Side-chain swaps in an antibody against a DUF6883 protein

The target is a DUF6883 domain-containing protein from Phenylobacterium sp.

Target sequence: MRLPKGELAIVDDRKVIDYLLSSTHPIGRHKAQVFKSALGLTAEGAFFFKDELRRAAIEGEAEITGQDAYGVRFRIDFQLTLNSKTAVIRSAWLSPATDQPPVFLTAFVV

Starting antibody Fv, numbered sequentially along each chain: VH: EVQLVESGGGLVQPGGSLRLSCAASGFTFDVYYMHWVRQAPGKGLEWVASIIQGNGRISYADSVKGRFTISADTSKNTAYLQMNSLRAEDTAVYYCARFGYRAGGDSTSSGAFAYWGQGTLVTVSS VL: DIQMTQSPSSLSASVGDRVTITCRASQSISDYLAWYQQKPGKAPKLLIYSASTLQSGVPSRFSGSRSGTDFTLTISSLQPEDFATYYCQQSQRYPTWTFGQGTKVEIK

This is the structural model for those sequences.
Amino acid sequence: MRLPKGELAIVDDRKVIDYLLSSTHPIGRHKAQVFKSALGLTAEGAFFFKDELRRAAIEGEAEITGQDAYGVRFRIDFQLTLNSKTAVIRSAWLSPATDQPPVFLTAFVV
Amino acid sequence: EVQLVESGGGLVQPGGSLRLSCAASGFTFDVYYMHWVRQAPGKGLEWVASIIQGNGRISYADSVKGRFTISADTSKNTAYLQMNSLRAEDTAVYYCARFGYRAGGDSTSSGAFAYWGQGTLVTVSS
Amino acid sequence: DIQMTQSPSSLSASVGDRVTITCRASQSISDYLAWYQQKPGKAPKLLIYSASTLQSGVPSRFSGSRSGTDFTLTISSLQPEDFATYYCQQSQRYPTWTFGQGTKVEIK
């Protein structure tokens, strides 16, 4: 299925720059190392990665992974190519119960 | 130091062709959107075309679709704009610009044109 | 497509004045808005990105703000070098990027 209101999806810069692609974040640096080794993706590519996440929110096949009072959680797996390297990215999203745009939670290389 | 240098502008008759080049230095070409933005004499800025080399995505403004082709050559760190079937309304200064995140301190993660060339003039006139 | 309506089209002000330029988006663009300064014969220069974040090297007299779909560029104390044309630009909807029409700031 499609992520509800996916064209309005919110991707917080801090999650991408300061966590997922940050080589210095106490916890996120381990994900950043995998993005770098699998794709050569670093903080320099933050806008590219945000744009690919927004594209996945619009075009990707969403699967429900949970539901609670805050809303419905979705998973979207998509292929990301950077130069000659390709990886499958698993992204997690929250569609809030308040009928607001979905919010990006996290992503990692599978 | 990031630098963008356009070349290839000139005078051309309606229906003619021209190829613009944007030579880039000081950054990795693959994760930045490279754009052509034009400005007709006395007019505002108009986005024309974009390419991101890392995944080959390309887009065009409606006013140039089917007539202009954007491309890039990472071995030369250069973006190109092939302009065919030129019209008088294509007369403008053509800028190349880098769109994307800057590594190493300053952030433009929101997607902004932080770096521009000085432009090259294209005049389409009989 | 997202339309950016910029106002005023021109204004005259004296050195030291507070200047405000407004840009309205036709639909929500979140904080995906940038402001540029362009002087005659020169390429545009980035001032503000993410609606309110000042680009490195830009004087602190420049600021940006957002209220819904209305965006504002403010120059707190106009200087002689601020005589230029200013453009807003949205980047919410890839692959198209839309500029406002421009605001020419003239020194009285």

All structures and binding changes here are computational predictions, not measurements.

The first trial makes the heavy-chain swaps G54E, S107F and S109R, which are predicted to diminish binding. In CDR-H2, Gly54 forms a backbone hydrogen bond with target Asn83. In CDR-H3, Ser107 grazes target Ile17 and Ser109 hydrogen-bonds to target Asp13. The variant cannot be placed reliably, but larger side chains may crowd these sites. The starting design remains the template.

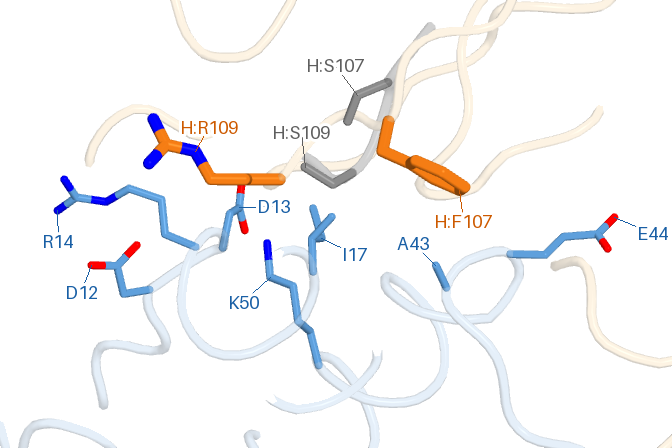
Heavy-chain S109R and S107F, overlaid on the earlier pose near target Asp13 and Ile17, with old side chains gray, new ones orange and target residues blue. In every panel, a dashed line is a polar contact in that particular model; the text goes by what most predictions agree on, which may be fewer bonds.

Heavy-chain V31N and R57M with light-chain Y94L diminish predicted binding. Heavy-chain Val31 rests against target Glu44, Gly45 and Leu82, heavy-chain Arg57 forms a salt bridge with target Glu52, and light-chain Tyr94 leans on target Asp51. The new contacts are uncertain, though asparagine is more polar than valine and methionine cannot keep a salt bridge.

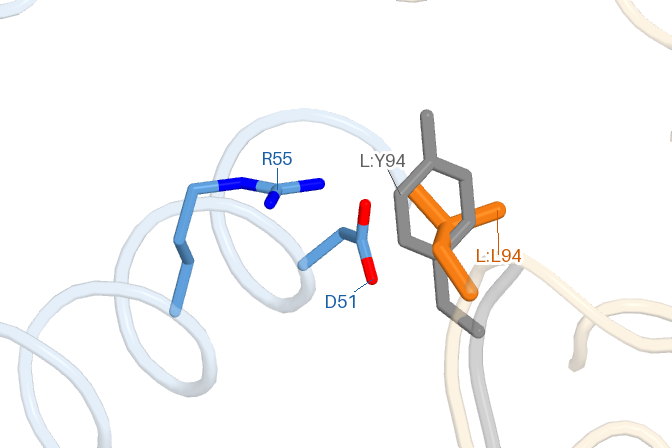
Light-chain Y94L, overlaid on the earlier pose near target Asp51 and Arg55.

Combining heavy-chain Y32L, G54R and S109D is predicted to diminish binding sharply. No dependable pose emerges, but leucine lacks the hydroxyl available to Tyr32 of CDR-H1 for its hydrogen bond to target Glu44. Aspartate at 109 may also repel target Asp13, the serine's partner.

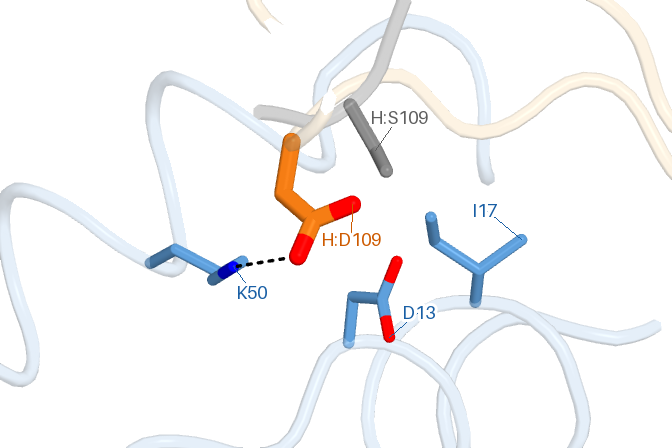
Heavy-chain S109D near target Asp13, Ile17 and Lys50.

Heavy-chain Y101H with light-chain S91E is predicted to boost binding. Tyr101 in CDR-H3 lies against target Ile17, Ala43, Glu44 and Ala46, whereas the histidine finds no lasting partner. Glu91 in CDR-L3 just reaches target Phe47, where the serine has no stable contact. These contacts do not explain the gain. Both swaps enter the template.

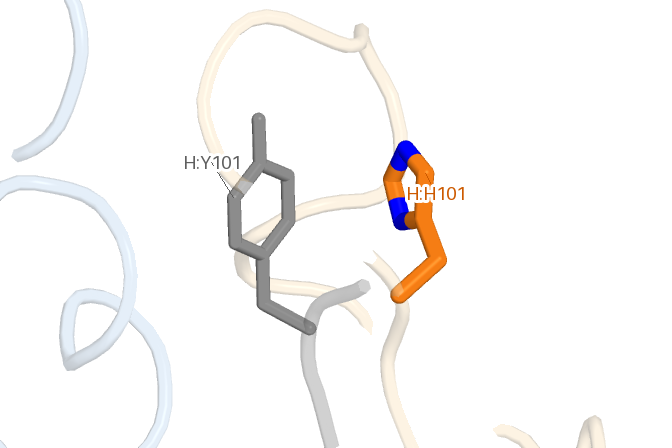
Heavy-chain Y101H, with the old binder overlaid on the new pose and no target residue near enough to draw.

With heavy-chain I52L and T108D, modelled binding is greatly diminished. Ile52 in CDR-H2 sits against target Phe48, and Thr108 in CDR-H3 skims target Ala43, Glu44 and Phe47. The variant's placement is unresolved. Leucine's different branching may fit the ring poorly, or aspartate may be repelled by the target's glutamate.

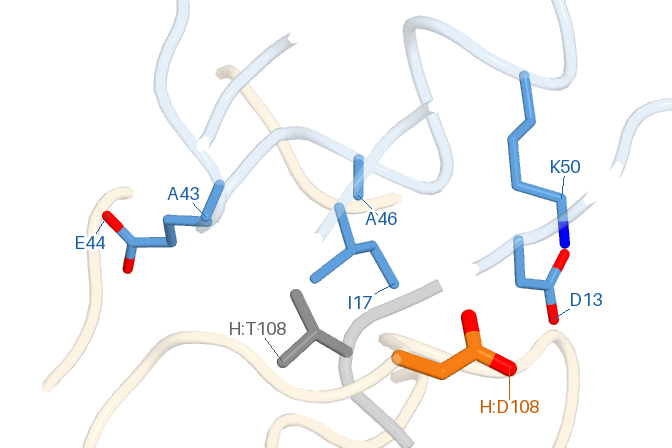
Heavy-chain T108D near target Ala43, Glu44 and Lys50.

The next trial pairs heavy-chain S110P with light-chain R93Y and is predicted to diminish binding severely. Ser110 in CDR-H3 only brushes target Phe47, as Arg93 in CDR-L3 does target Glu7 and Leu8. Such faint contacts explain little, and the new ones are unknown. Proline may distort its loop, or the lost positive charge may matter.

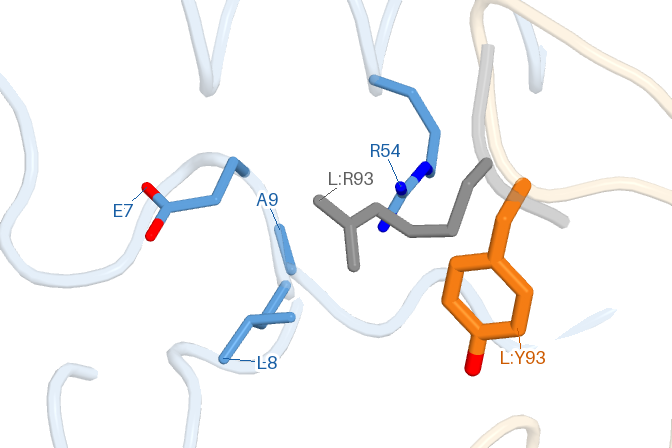
Light-chain R93Y near target Glu7, Leu8 and Arg54.

Heavy-chain Y33M and G54S with light-chain Y32H strongly diminish computed binding. In the template, heavy-chain Tyr33 lies against target Phe47 and hydrogen-bonds to target Asp51, while light-chain Tyr32 hydrogen-bonds to target Asp13. No trustworthy pose results, but methionine offers neither a ring nor a hydroxyl, and the shorter histidine may fall out of reach. Serine could also disturb the backbone pairing with target Asn83.

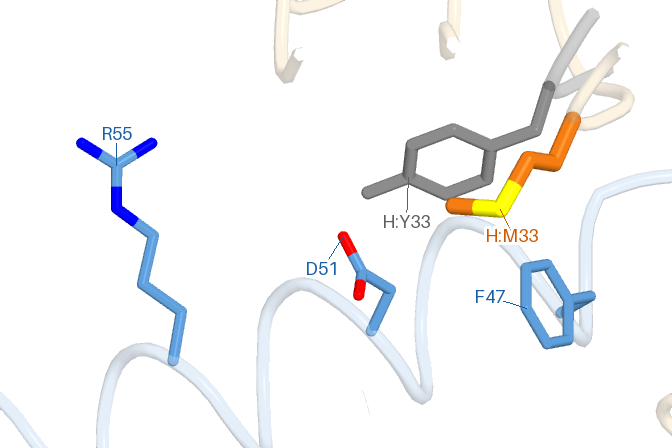
Heavy-chain Y33M near target Phe47, Asp51 and Arg55.

Together, heavy-chain S109P and G111T and light-chain R93Y are predicted to diminish binding steeply. Heavy-chain Ser109 now hydrogen-bonds to target Asp13, touches target Ile17 and bonds through its backbone to target Lys50. Proline removes the hydroxyl and constrains that backbone, while threonine adds bulk near target Phe47. Without a settled pose, neither effect can be separated from the loss of the light-chain arginine.

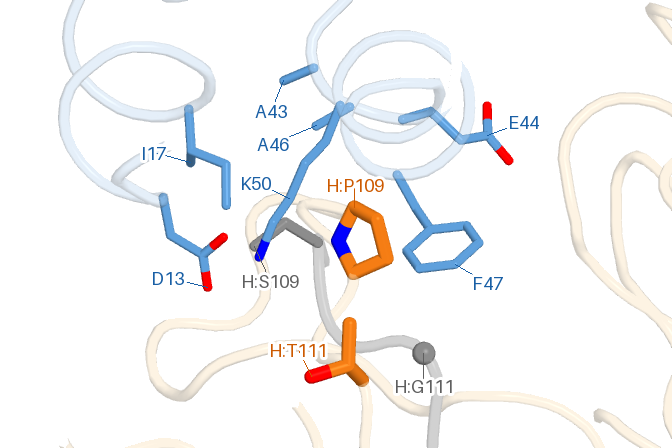
Heavy-chain S109P and G111T near target Asp13, Ile17, Phe47 and Lys50.

When heavy-chain T108G accompanies light-chain R93Y, predicted binding is greatly diminished. Both original residues meet the target only lightly, and the variant's contacts are unclear. Glycine may loosen CDR-H3. The recurring losses with R93Y cast suspicion on that swap, although it is not tested alone.

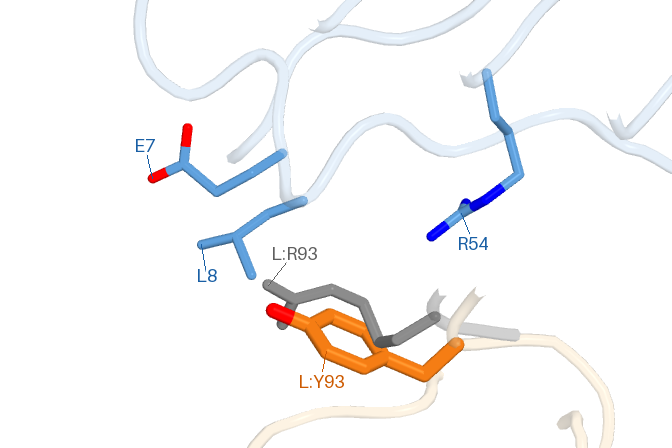
Light-chain R93Y near target Glu7, Leu8 and Arg54.

Heavy-chain R57K with light-chain E91K is predicted to diminish binding sharply. Lysine keeps the charge of Arg57 in CDR-H2 but lacks its broad guanidinium group, which may suit target Glu52 better. The CDR-L3 swap reverses a charge near target Phe47. With no reliable pose, either swap could be responsible.

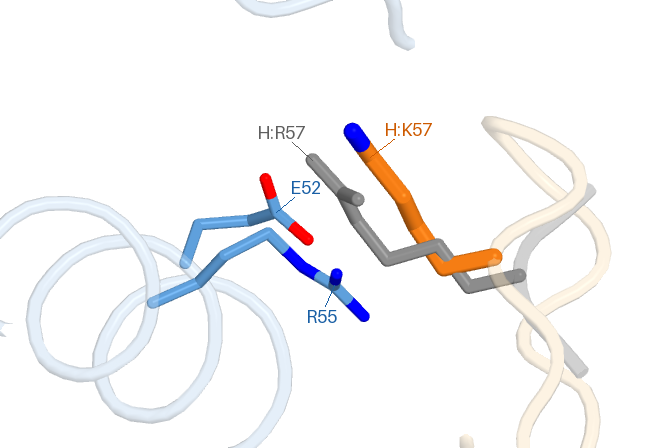
Heavy-chain R57K near target Glu52 and Arg55.

Heavy-chain D30T and F99H with light-chain S28P are predicted to boost binding. Thr30 in CDR-H1 preserves the aspartate's hydrogen bond to target Asn83, and His99 in CDR-H3 keeps a ring against target Phe47. Pro28 in CDR-L1 settles against target Leu8, a nonpolar contact the serine lacks. Heavy-chain Thr28 also gains a backbone hydrogen bond to target Glu44. Either addition may help, and all three swaps join the template.

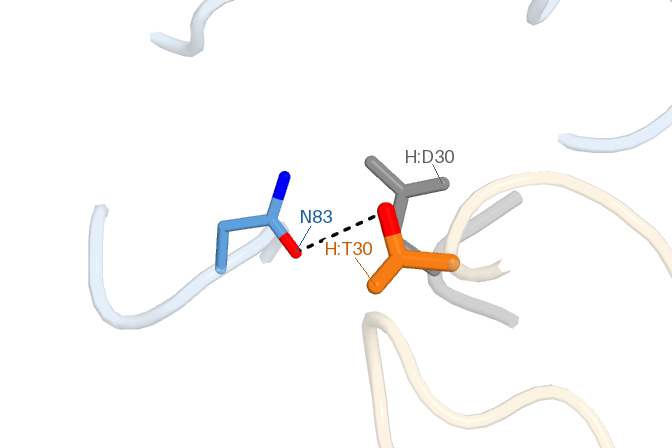
Heavy-chain D30T beside target Asn83.

Swapping in heavy-chain R57H, H99Y and H101R greatly diminishes expected binding. The new arrangement is uncertain, but a short, mostly neutral histidine is unlikely to keep the salt bridge to target Glu52. Tyrosine may crowd target Phe47, and arginine replaces a compact ring that now rests on target Glu44.

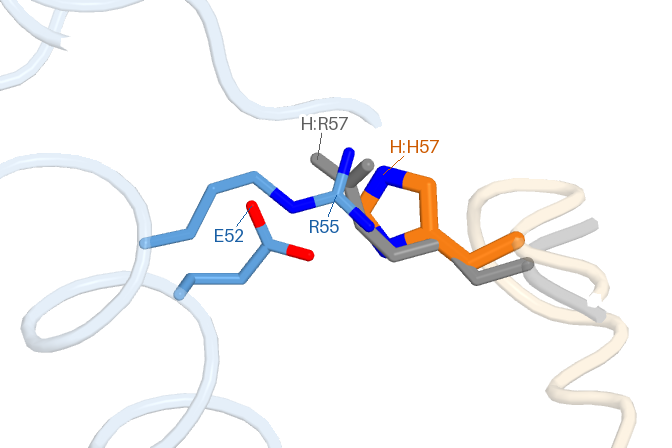
Heavy-chain R57H near target Glu52 and Arg55.

A trial of heavy-chain T30G and H101Y with light-chain Y32K is predicted to boost binding. The restored heavy-chain Tyr101 covers target Ala43 as well as Glu44, and heavy-chain Asn55 trades its hydrogen bond with target Glu52 for one with the backbone of target Thr81.

Other changes look costly. Heavy-chain Gly30 gives up the bond to target Asn83, and heavy-chain Thr28 loses its bonds to target Glu44. Light-chain Lys32 sits near the like charge of target Lys50, replacing a tyrosine that lies against target Arg54. The contacts therefore explain the gain only in part. This variant becomes the template.

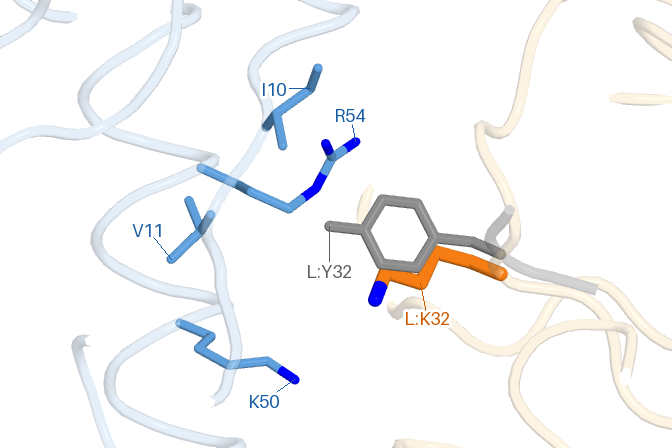
Light-chain Y32K near target Ile10, Val11, Lys50 and Arg54.

Heavy-chain R57S, Y101M and S107M diminish modelled binding. Ser57 scarcely reaches target Glu52 and Arg55, so the salt bridge disappears. In CDR-H3, Met101 loses the tyrosine's hold on target Ala43 and Glu44, and Met107 loses the serine's hydrogen bond to target Asp18. The bond to target Thr81 also goes, and a new contact between light-chain Tyr94 and target Arg55 apparently cannot compensate.

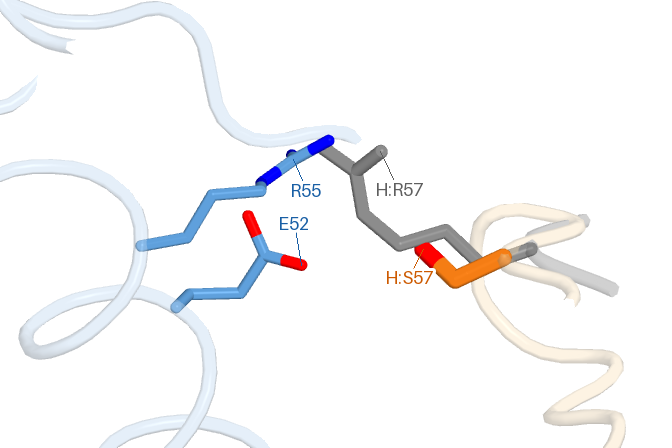
Heavy-chain R57S near target Glu52 and Arg55.

Heavy-chain Y32F, S109D and G111I are predicted to diminish binding severely. Lacking a hydroxyl, heavy-chain Phe32 loses the hydrogen bond to target Glu44. In CDR-H3, Asp109 exchanges the serine's bonds to target Asp13 and Lys50 for a salt bridge with target Arg54, and Ile111 presses on target Phe47. The antibody shifts, suggesting that the new contacts come at the expense of the overall fit.

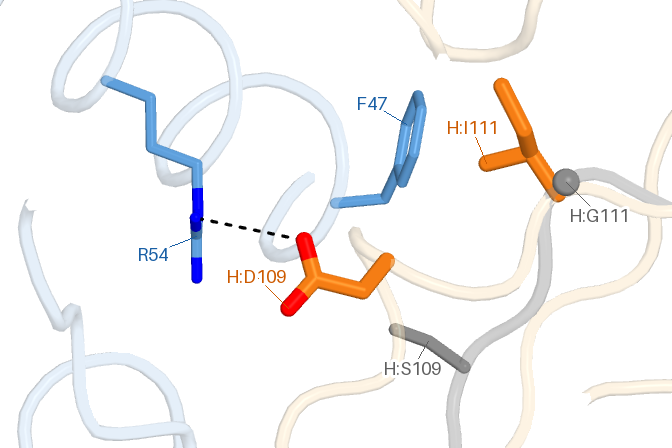
Heavy-chain S109D and G111I near target Phe47 and Arg54, with the old binder overlaid on the new pose.

Pairing heavy-chain G111M with light-chain Q92I strongly diminishes predicted binding. Methionine meets target Phe47 more fully than glycine does, but nonpolar Ile92 in CDR-L3 loses the glutamine's hydrogen bond and contact with target Arg54. The pose moves, breaking the backbone bond between heavy-chain Gly54 and target Asn83. Bulk at 111 may again be displacing the antibody.

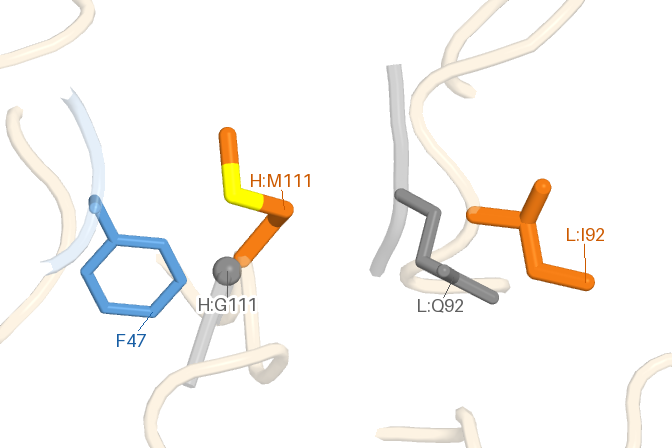
Light-chain Q92I and heavy-chain G111M with target Phe47, the old binder overlaid on the new pose.

The heavy-chain swaps Y33W, R57L and S110D are predicted to diminish binding greatly. In the template, heavy-chain Tyr33 rests on target Phe47 and hydrogen-bonds to target Asp51, and heavy-chain Arg57 pairs with target Glu52. The variant's pose is uncertain, but tryptophan is bulkier and has no hydroxyl, and leucine cannot form a salt bridge. Aspartate may also put a poorly suited charge beside target Phe47, which the serine only grazes.

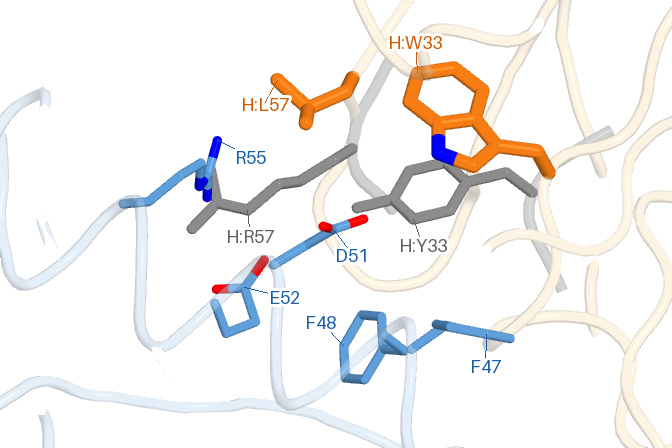
Heavy-chain R57L and Y33W near target Phe47, Phe48, Asp51, Glu52 and Arg55.

The best design is the template from the thirteenth trial. It carries heavy-chain D30G and F99H and light-chain S28P, Y32K and S91E, which together are predicted to boost binding greatly over the start.

Final sequence: VH: EVQLVESGGGLVQPGGSLRLSCAASGFTFGVYYMHWVRQAPGKGLEWVASIIQGNGRISYADSVKGRFTISADTSKNTAYLQMNSLRAEDTAVYYCARHGYRAGGDSTSSGAFAYWGQGTLVTVSS VL: DIQMTQSPSSLSASVGDRVTITCRASQPISDKLAWYQQKPGKAPKLLIYSASTLQSGVPSRFSGSRSGTDFTLTISSLQPEDFATYYCQQEQRYPTWTFGQGTKVEIK

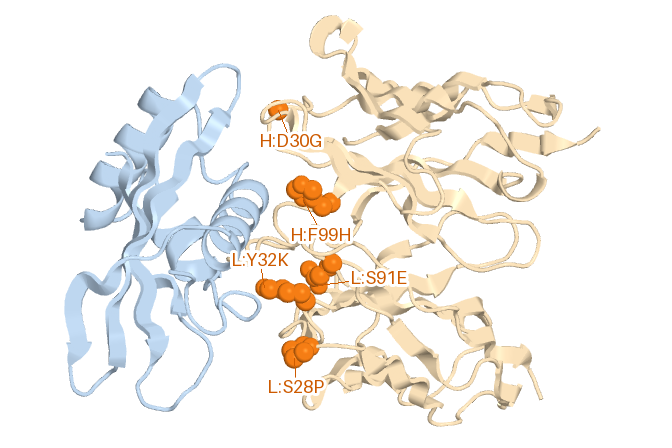
The final complex, with the target pale blue, the antibody pale orange and side chains that differ from the start as orange spheres.

The predictions favor a binder that covers target Phe47 and Phe48 and offers polar partners around them. On the heavy chain, that means rings at 33 and 99 against target Phe47, isoleucine at 52 against target Phe48, and valine at 31 beside target Leu82. Heavy-chain Tyr32 and Tyr33 supply hydrogen bonds to target Glu44 and Asp51, and heavy-chain Arg57 pairs with target Glu52. Small residues suit heavy-chain 54, where glycine meets the backbone of target Asn83, and 107 and 109, where serines bond to target Asp18, Asp13 and Lys50.

On the light chain, the favored design has Pro28 against target Leu8, polar Gln92 at target Arg54, and positive Arg93 forming salt bridges with target Asp51 and Glu52.

The predictions disfavor variants that replace heavy-chain Arg57 or light-chain Arg93, remove the hydroxyls of heavy-chain Tyr32 or Tyr33, put aspartate or proline within heavy-chain 108 to 110, or enlarge heavy-chain Gly111. Because every trial combines swaps, each preference for a single position remains an inference.